Side-chain changes in a nanobody modelled against HypA

Target, the hydrogenase maturation factor HypA from Alphaproteobacteria: MHEITITCALMRVVNEEVLRRGGGKVSEITMTIGGLQGIEPRVLESSFNLLAEDTNMAGALLKINRRPVRVFCRDCEDERVADHRFRCGSCQGSDVSVLPSQGMTVDEIVVCA

Starting nanobody (VHH): QVQLQESGGGLVQAGGSLRLSCAASGNSRATNTAGWYRQAPGKEREFVAAIYRLDATVYADSVKGRFTISRDNAKNTVYLQMNSLKPEDTAVYYCASLGYGYWGQGTQVTVSS

Predicted starting complex, target first:
């Protein structure tokens, strides 16, 4: 369900870029998903491959990165990257506030002539 | 060659409905990734809606709940059903075959108050 929503958002961004270039076959897409999005990359890849079939994106390699979760750590008095338990990655303290971050972004698109 | 032909535009009162059609010829895959864009005078062309394989769809926030994109594969045609039209929907509406970089000629939609 949610993987299809993200896939459609991804394909919209890619298609808008391809339209600006006058068309083309997409061979590779690099994207970053938000650190707090609970979506498995393999599920997202499967959804993409299914929707990309018989399109200009068929067979494209989808590279998926996950954006680090950033917090303000009160013990460090600075922004830090959180660990997987949402503690400060530097001091392991729990006195943190989760900072806003970008959701999904498309970082790179490789288009073949 | 892919050729896209829009139809269904016109003058309509606010609150009314129109159904736009985009017939594609040449490549039977032209509507596998298709969309609608619009351009009002003095503004940049903006995204309205897109449809992908398996009828996965995406909409601009400004039209969600009012517009519906759909496709008839047997006719190689994409539709935009526009309900609850507002004066700010006034624009030239363009169909696009997103991956191949083809645009229709546009059809004028004018919504009077």
């Amino acid at each position: 369900m949610h993987e299809i929503t993200i896939t459609c958002a991804l394909m919209r961004v890619v298609n808008e870029e391809v339209l600006r270039r006058g068309g083309g076959k997409v061979s590779e897409i690099t994207m970053t998903i938000g650190g707090l999005q609970g979506i498995e990359p393999r599920v997202l890849e499967s959804s993409f491959n299914l929707l990309a079939e018989d399109t200009n994106m068929a067979g494209a390699l989808l590279k998926i990165n996950r954006r680090p979760v950033r917090v303000f750590c009160r013990d460090c008095e600075d922004e830090r990257v959180a660990d997987h338990r949402f503690r400060c990655g530097s001091c392991q303290g729990s006195d943190v506030s989760v900072l806003p971050s970008q959701g999904m972004t498309v970082d790179e698109i490789v288009v073949c002539a | 060659q892919v050729q896209l032909q829009e139809s269904g535009g016109g003058l309509v009162q606010a609150g009314g409905s129109l159904r736009l059609s985009c017939a594609a010829s040449g490549n039977s895959r032209a509507t596998n990734t298709a969309g609608w864009y619009r351009q009002a005078p003095g503004k940049e062309r903006e995204f309205v809606a897109a449809i992908y394989r398996l009828d996965a769809t995406v909409y601009a926030d400004s039209v969600k709940g009012r517009f519906t994109i759909s496709r008839d594969n047997a006719k190689n045609t994409v539709y935009l059903q526009m309900n609850s039209l507002k004066p700010e929907d006034t624009a030239v509406y363009y169909c696009a075959s997103l991956g191949y970089g083809y645009w229709g000629q546009g059809t004028q939609v004018t919504v009077s108050s």

Residues are numbered sequentially along each chain, not by an antibody scheme. The site combined a helical stretch of the target, running from C8 to L19, with the helix end and loop at L50 to D54. The binder's Y52 and V58 lay against target C8, its framework F47 against R12, and its Y37, L98 and W103 around L19. Binder R53 formed a salt bridge with target E53, binder L54 touched target L50, and binder N32 hydrogen-bonded to the backbone of target D54.

All structures here were predicted, and every verdict on binding was computed from their interfaces rather than measured. Each candidate was compared with the parent sequence, the best design up to that point, and changes always refer to the binder.

1. Y52→F, in CDR2, was expected to enhance affinity. Tyrosine had rested against target C8 and M11 and hydrogen-bonded to the backbone of R12. Phenylalanine gave up that bond but packed against all three residues, suggesting that the ring mattered more than the hydroxyl here. The change was carried forward.

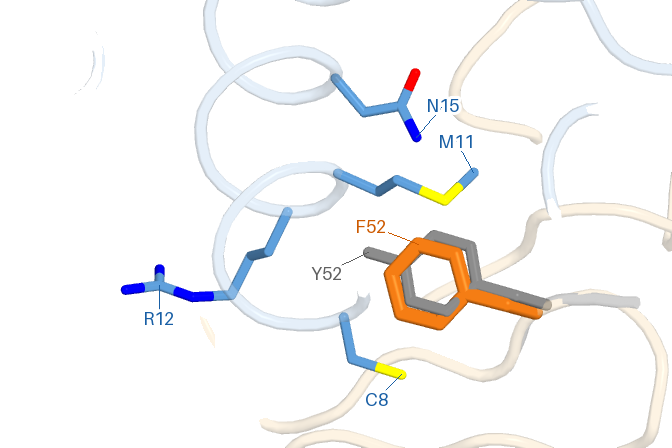
Y52→F beside target C8, M11 and R12, with the old side chain gray, the new one orange and target residues blue. In every panel, a dashed line is a polar contact in that particular model; the text counts only contacts that most of the models share.

2. F52→L + S97→I + Y102→W gave a far poorer predicted binder, with no reliable placement on the target. In CDR3, S97 had only grazed target L19 and Y102 had made no lasting contact. Losing the ring at 52 may have been costly, but the three changes could not be separated.

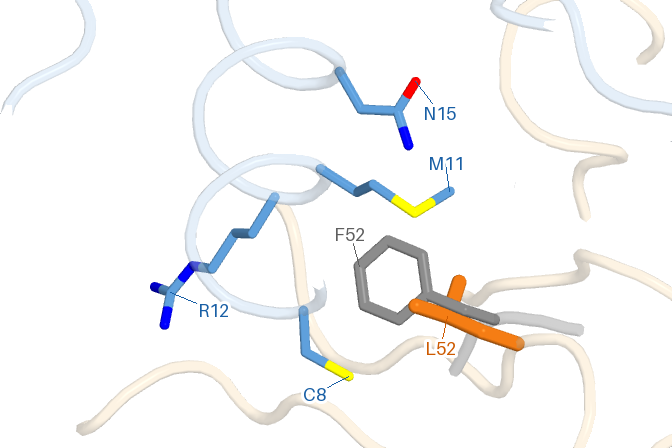
F52→L near target C8, M11 and R12.

3. With R53→K, in CDR2, the modelled interaction got weaker and its geometry became uncertain. Arginine had hydrogen-bonded to the backbones of target L50 and E53, lain against L51 and paired with the E53 carboxylate. Lysine kept the charge, so arginine's flat, branched hydrogen-bonding head may have been what counted.

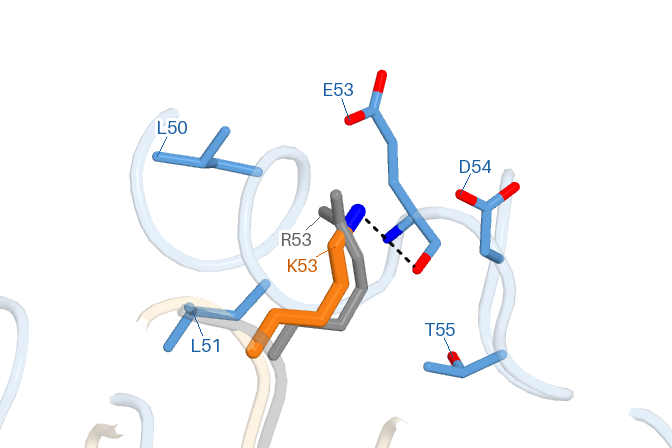
R53→K near target L50, L51 and E53.

4. F52→W + G99→P + Y102→F was predicted to be strongly deleterious. No dependable complex emerged. Tryptophan might have crowded target C8 and M11, while proline would have constrained CDR3 where G99 brushed target N15, V18, G24 and N56. Neither explanation was tested alone.

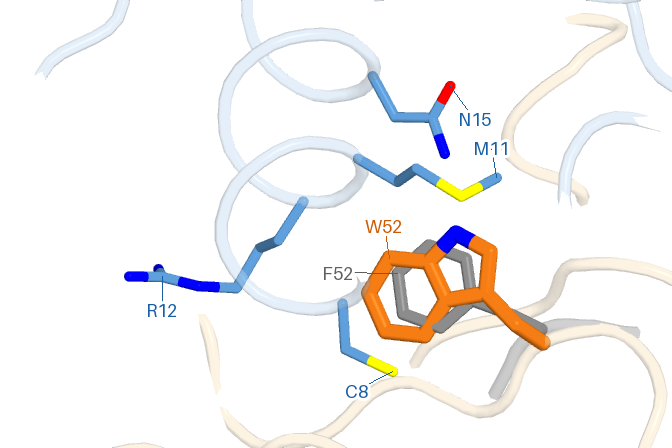
F52→W beside target C8, M11 and R12.

5. F52→M + A96→V + G99→L was predicted to bind much worse, again without a trustworthy arrangement. It replaced the ring with a flexible chain and enlarged two CDR3 residues that had only skimmed the target, A96 at L19 and G99 near N15 and N56. Any of these could have contributed.

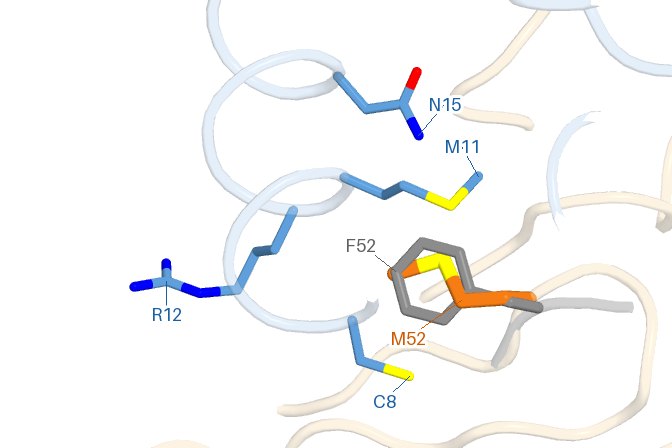
F52→M laid onto the parent's pose, near target C8, M11 and R12.

6. F52→N was expected to reduce affinity sharply, and the binder could not be placed with confidence. This single change implicated position 52 directly. A small polar amide was probably a poor substitute for a ring against the sulfur-containing side chains of target C8 and M11.

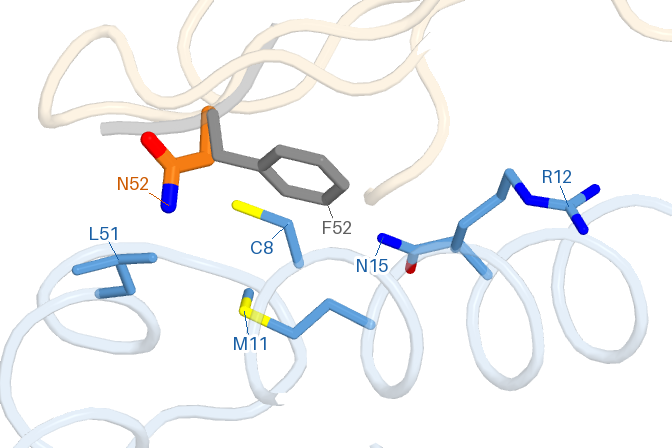
F52→N superimposed on the parent's pose, near target C8, M11 and L51.

7. T33→Y, in CDR1, was predicted to be neutral. Threonine had hardly reached target N15 and T55, whereas tyrosine contacted both, lay against M11 and hydrogen-bonded to its backbone. Binder G99 also gained a backbone bond with target N56. However, binder N32, R53 and L98 each lost a contact, perhaps cancelling the gains. The parent sequence stayed.

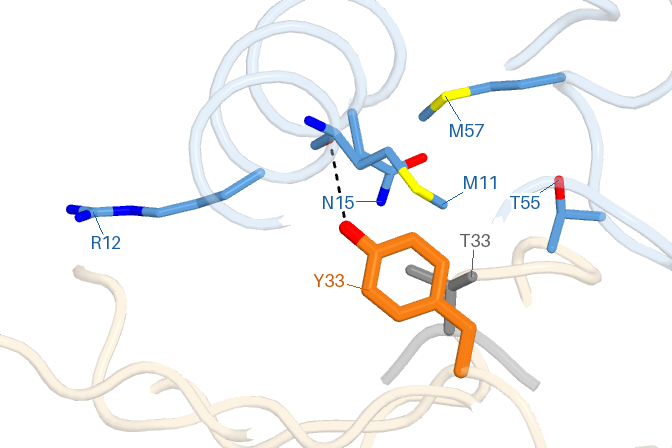
T33→Y among target M11, N15 and T55.

8. F52→L + R53→L + T57→E made the modelled interaction much weaker, leaving no credible binding mode. Binder T57 had no persistent target contact. The other two changes removed both the ring at target M11 and the polar links to target L50 and E53, a plausible though unisolated cause.

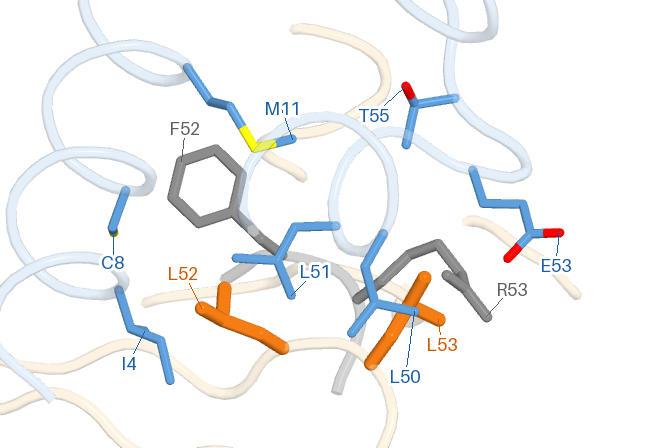
R53→L and F52→L near target C8, M11, L50 and E53.

9. V58→E, in CDR2, produced a better predicted binder. Valine had touched only target C8. The longer glutamate instead lay along target R12 and formed a salt bridge with it, while binder Y37 gained packing and a hydrogen bond with target E16. Reaching R12 probably helped, and this candidate became the parent sequence.

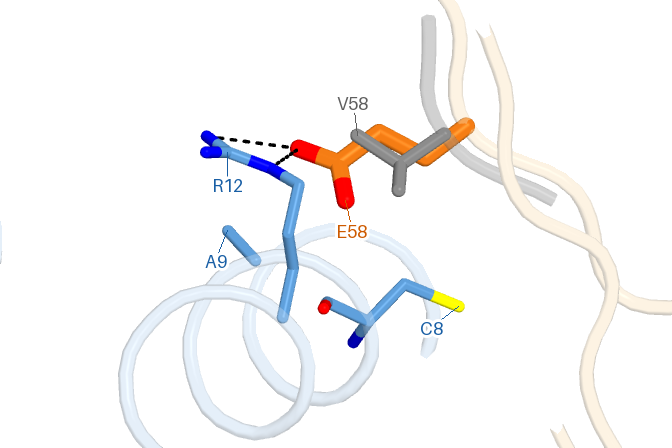
V58→E beside target C8, A9 and R12.

10. G101→H, in CDR3, was predicted to bind worse. Glycine had scarcely met target L19; histidine contacted V18, L19 and G23 and hydrogen-bonded to N56, as did the backbone of binder G99. Yet binder N32 lost its bond to target D54, and binder L98 left target L19. Making room for the ring may have cost more than it returned.

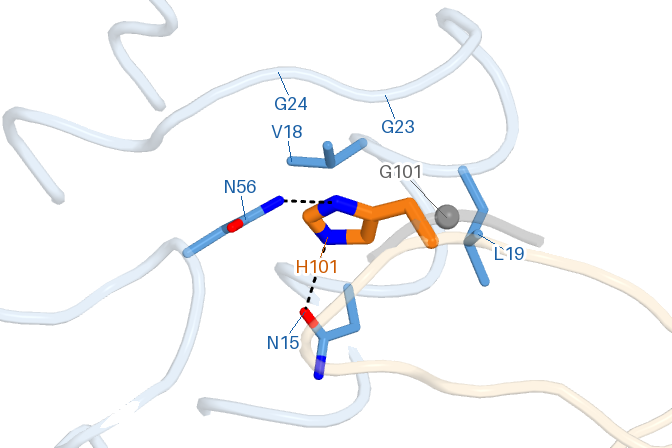
G101→H among target V18, L19, G23 and N56.

11. E58→M was predicted to be beneficial. The salt bridge disappeared, but methionine stayed against target R12 and also covered C8 and A9, while binder R53 picked up target T55. Broad nonpolar coverage, presumably including the hydrocarbon part of R12, seemed to be worth more than charge pairing. Methionine was kept.

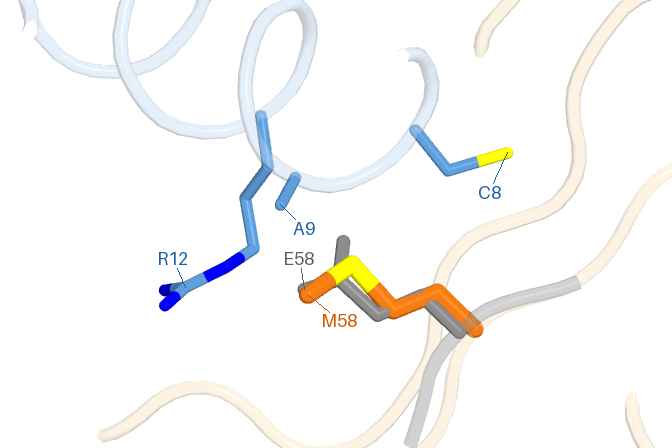
E58→M against target C8, A9 and R12.

12. F52→Y gave a much poorer predicted binder. Both rings contacted target C8 and M11, and binder Y37 gained L19, but binder R53 lost its backbone bond to target E53 and its contact with T55. The hydroxyl may have shifted CDR2, although these small differences did not explain so large a drop.

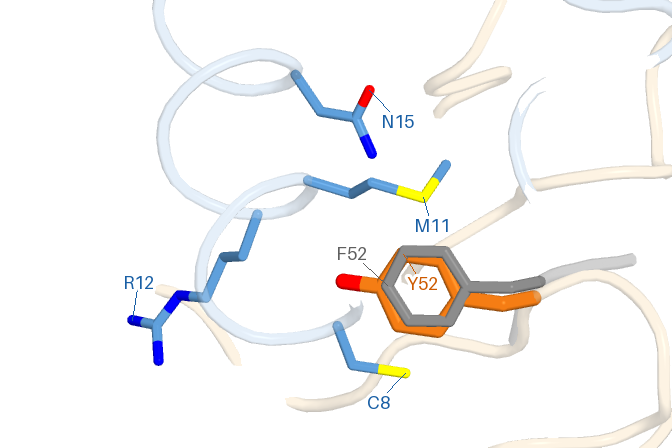
F52→Y near target C8, M11 and R12.

13. G101→H, now alongside M58, was expected to reduce affinity. Histidine settled against target G22 and G23, which glycine had only grazed, and made no hydrogen bond. Binder R53 lost target T55, A96 lost L19, and G99 lost its bond to N56. The ring again appeared to unsettle existing contacts.

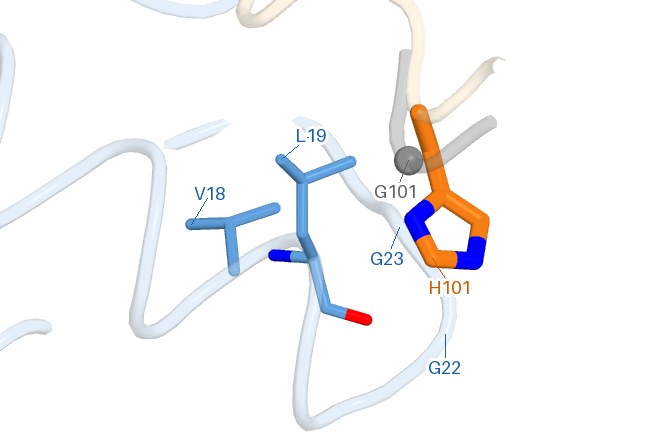
G101→H beside target L19, G22 and G23.

14. T33→L was predicted to be deleterious. Like threonine, leucine only brushed target M11, N15 and T55, adding a faint contact with M57. Meanwhile binder R53 lost its E53 backbone bond and T55 contact, and binder A96 left target L19. The extra bulk apparently brought disruption without compensation.

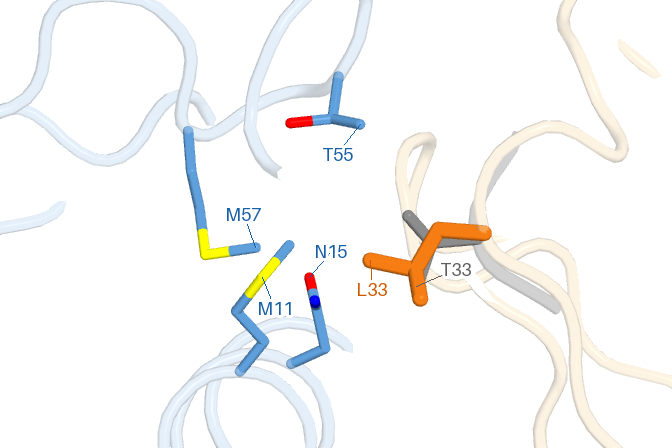
T33→L near target M11, N15, T55 and M57.

15. R53→N left predicted affinity essentially unchanged, and arginine was retained. Asparagine lacked the salt bridge and the links to target L50 and T55, but hydrogen-bonded to the backbones of L51 and E53 and still touched L51. Taken with the lysine result, this suggested that bonding to the target backbone mattered more than positive charge.

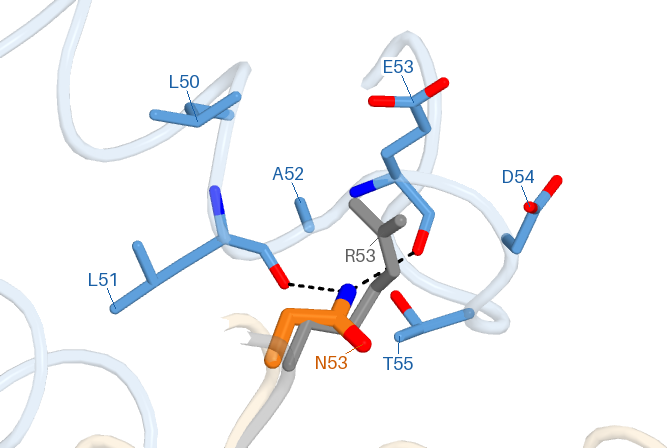
R53→N beside target L50, L51 and E53.

16. With M58→Q, the modelled interaction got weaker. Glutamine contacted target R12 and hydrogen-bonded to it, but gave up C8 and A9, and binder A96 lost target L19. As the two side chains are similar in length, methionine's nonpolar character was the likely advantage.

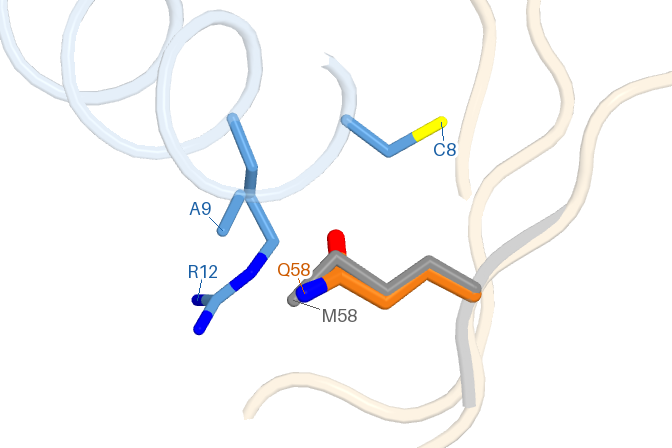
M58→Q near target C8, A9 and R12.

17. N32→K + R53→H + L54→A was predicted to bind far worse, and no convincing complex was obtained. Together the changes replaced the binder's partners for the target D54 backbone, the E53 region and L50. Their individual costs remained unknown.

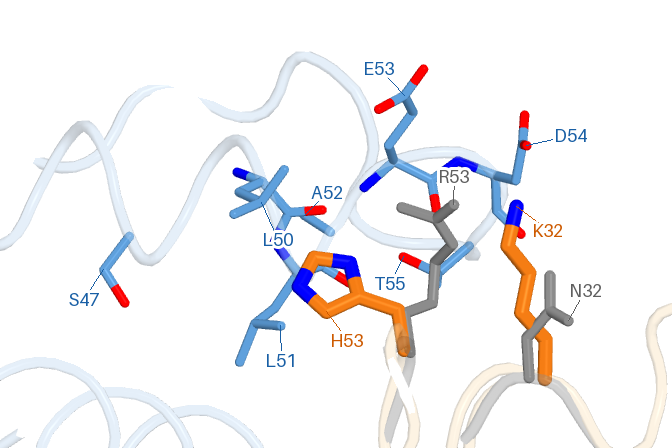
R53→H and N32→K laid onto the parent's pose, near target L50, E53 and D54.

18. F52→Y + Y100→R + G101→H was expected to enhance affinity. Y52 added target L51 to C8 and M11. Histidine now hydrogen-bonded to target N15 and lay against N15, V18 and L19, while position 100 traded slight contacts with G22 and G23 for slight ones with T55 and N56. Binder G99 gained a backbone-to-backbone bond with target N56, though binder N32 lost its D54 bond and R53 its E53 backbone bond and T55 contact. Since F52→Y and G101→H had each scored worse alone, the benefit may have depended on the combination; Y100→R was never isolated. All three were carried forward.

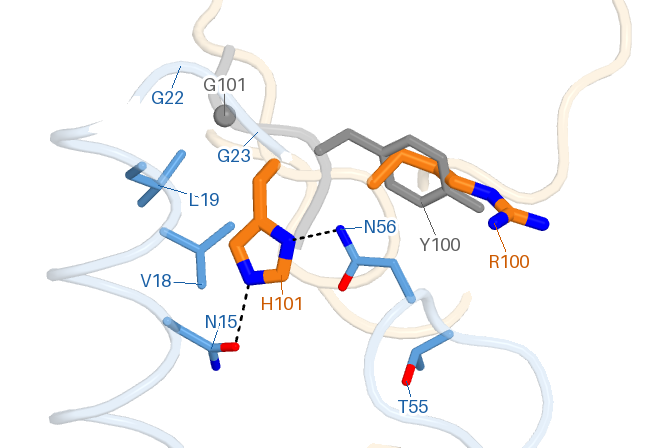
G101→H and Y100→R near target N15, V18, L19 and N56.

19. R29→G + L98→I + G99→Y was predicted to be severely deleterious, with no secure placement. It removed a salt bridge from CDR1 R29 to target D54, reshaped the side chain against target N15, and added a large ring where G99 bonded to target N56. No single change could be blamed.

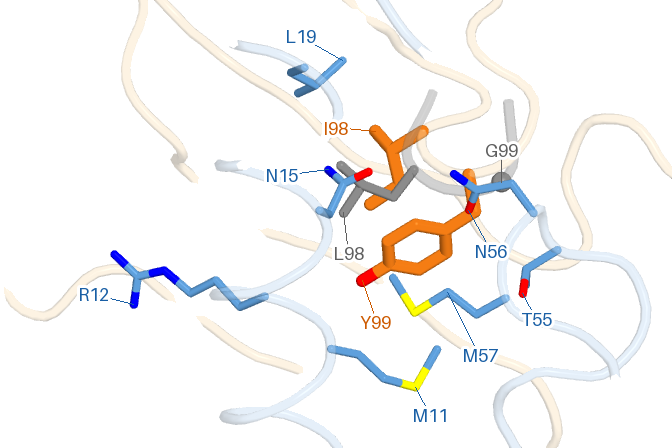
G99→Y and L98→I near target N15, L19 and N56.

Candidate 18 was the best overall. It differed from the start by V58→M + Y100→R + G101→H and was a far better predicted binder, although confidence in its modelled interface was only moderate.

Final sequence: QVQLQESGGGLVQAGGSLRLSCAASGNSRATNTAGWYRQAPGKEREFVAAIYRLDATMYADSVKGRFTISRDNAKNTVYLQMNSLKPEDTAVYYCASLGRHYWGQGTQVTVSS

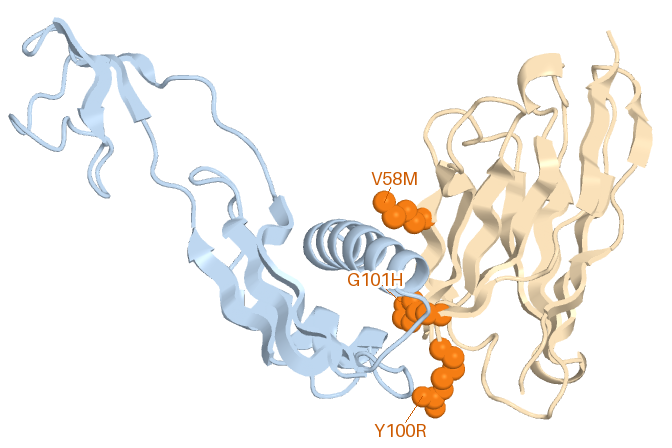
The final complex, with the target pale blue, the binder pale orange and side chains differing from the start as orange spheres.

For this target, the predictions favored an aromatic ring at binder position 52 against target C8 and M11, with the choice of phenylalanine or tyrosine depending on the rest of the sequence. They favored a long nonpolar side chain at 58 spanning target C8, A9 and R12, and arginine or asparagine at 53 to bond with the backbone around target L50 to E53.

In the final model, binder L98 and H101 met target N15; Y37, A96, H101 and W103 surrounded target L19; and G99 bonded to target N56. Binder F47, L54 and R29 completed the interface at target R12, L50 and D54, respectively. Histidine at 101 was favored only in the company of Y52 and R100.

The predictions argued against asparagine at 52, lysine at 53, glutamine at 58 and leucine at 33. Replacing G99 or putting an aliphatic residue or tryptophan at 52 also fared badly, though only in combinations. New contacts were no guarantee of stronger predicted binding, particularly when established ones were lost.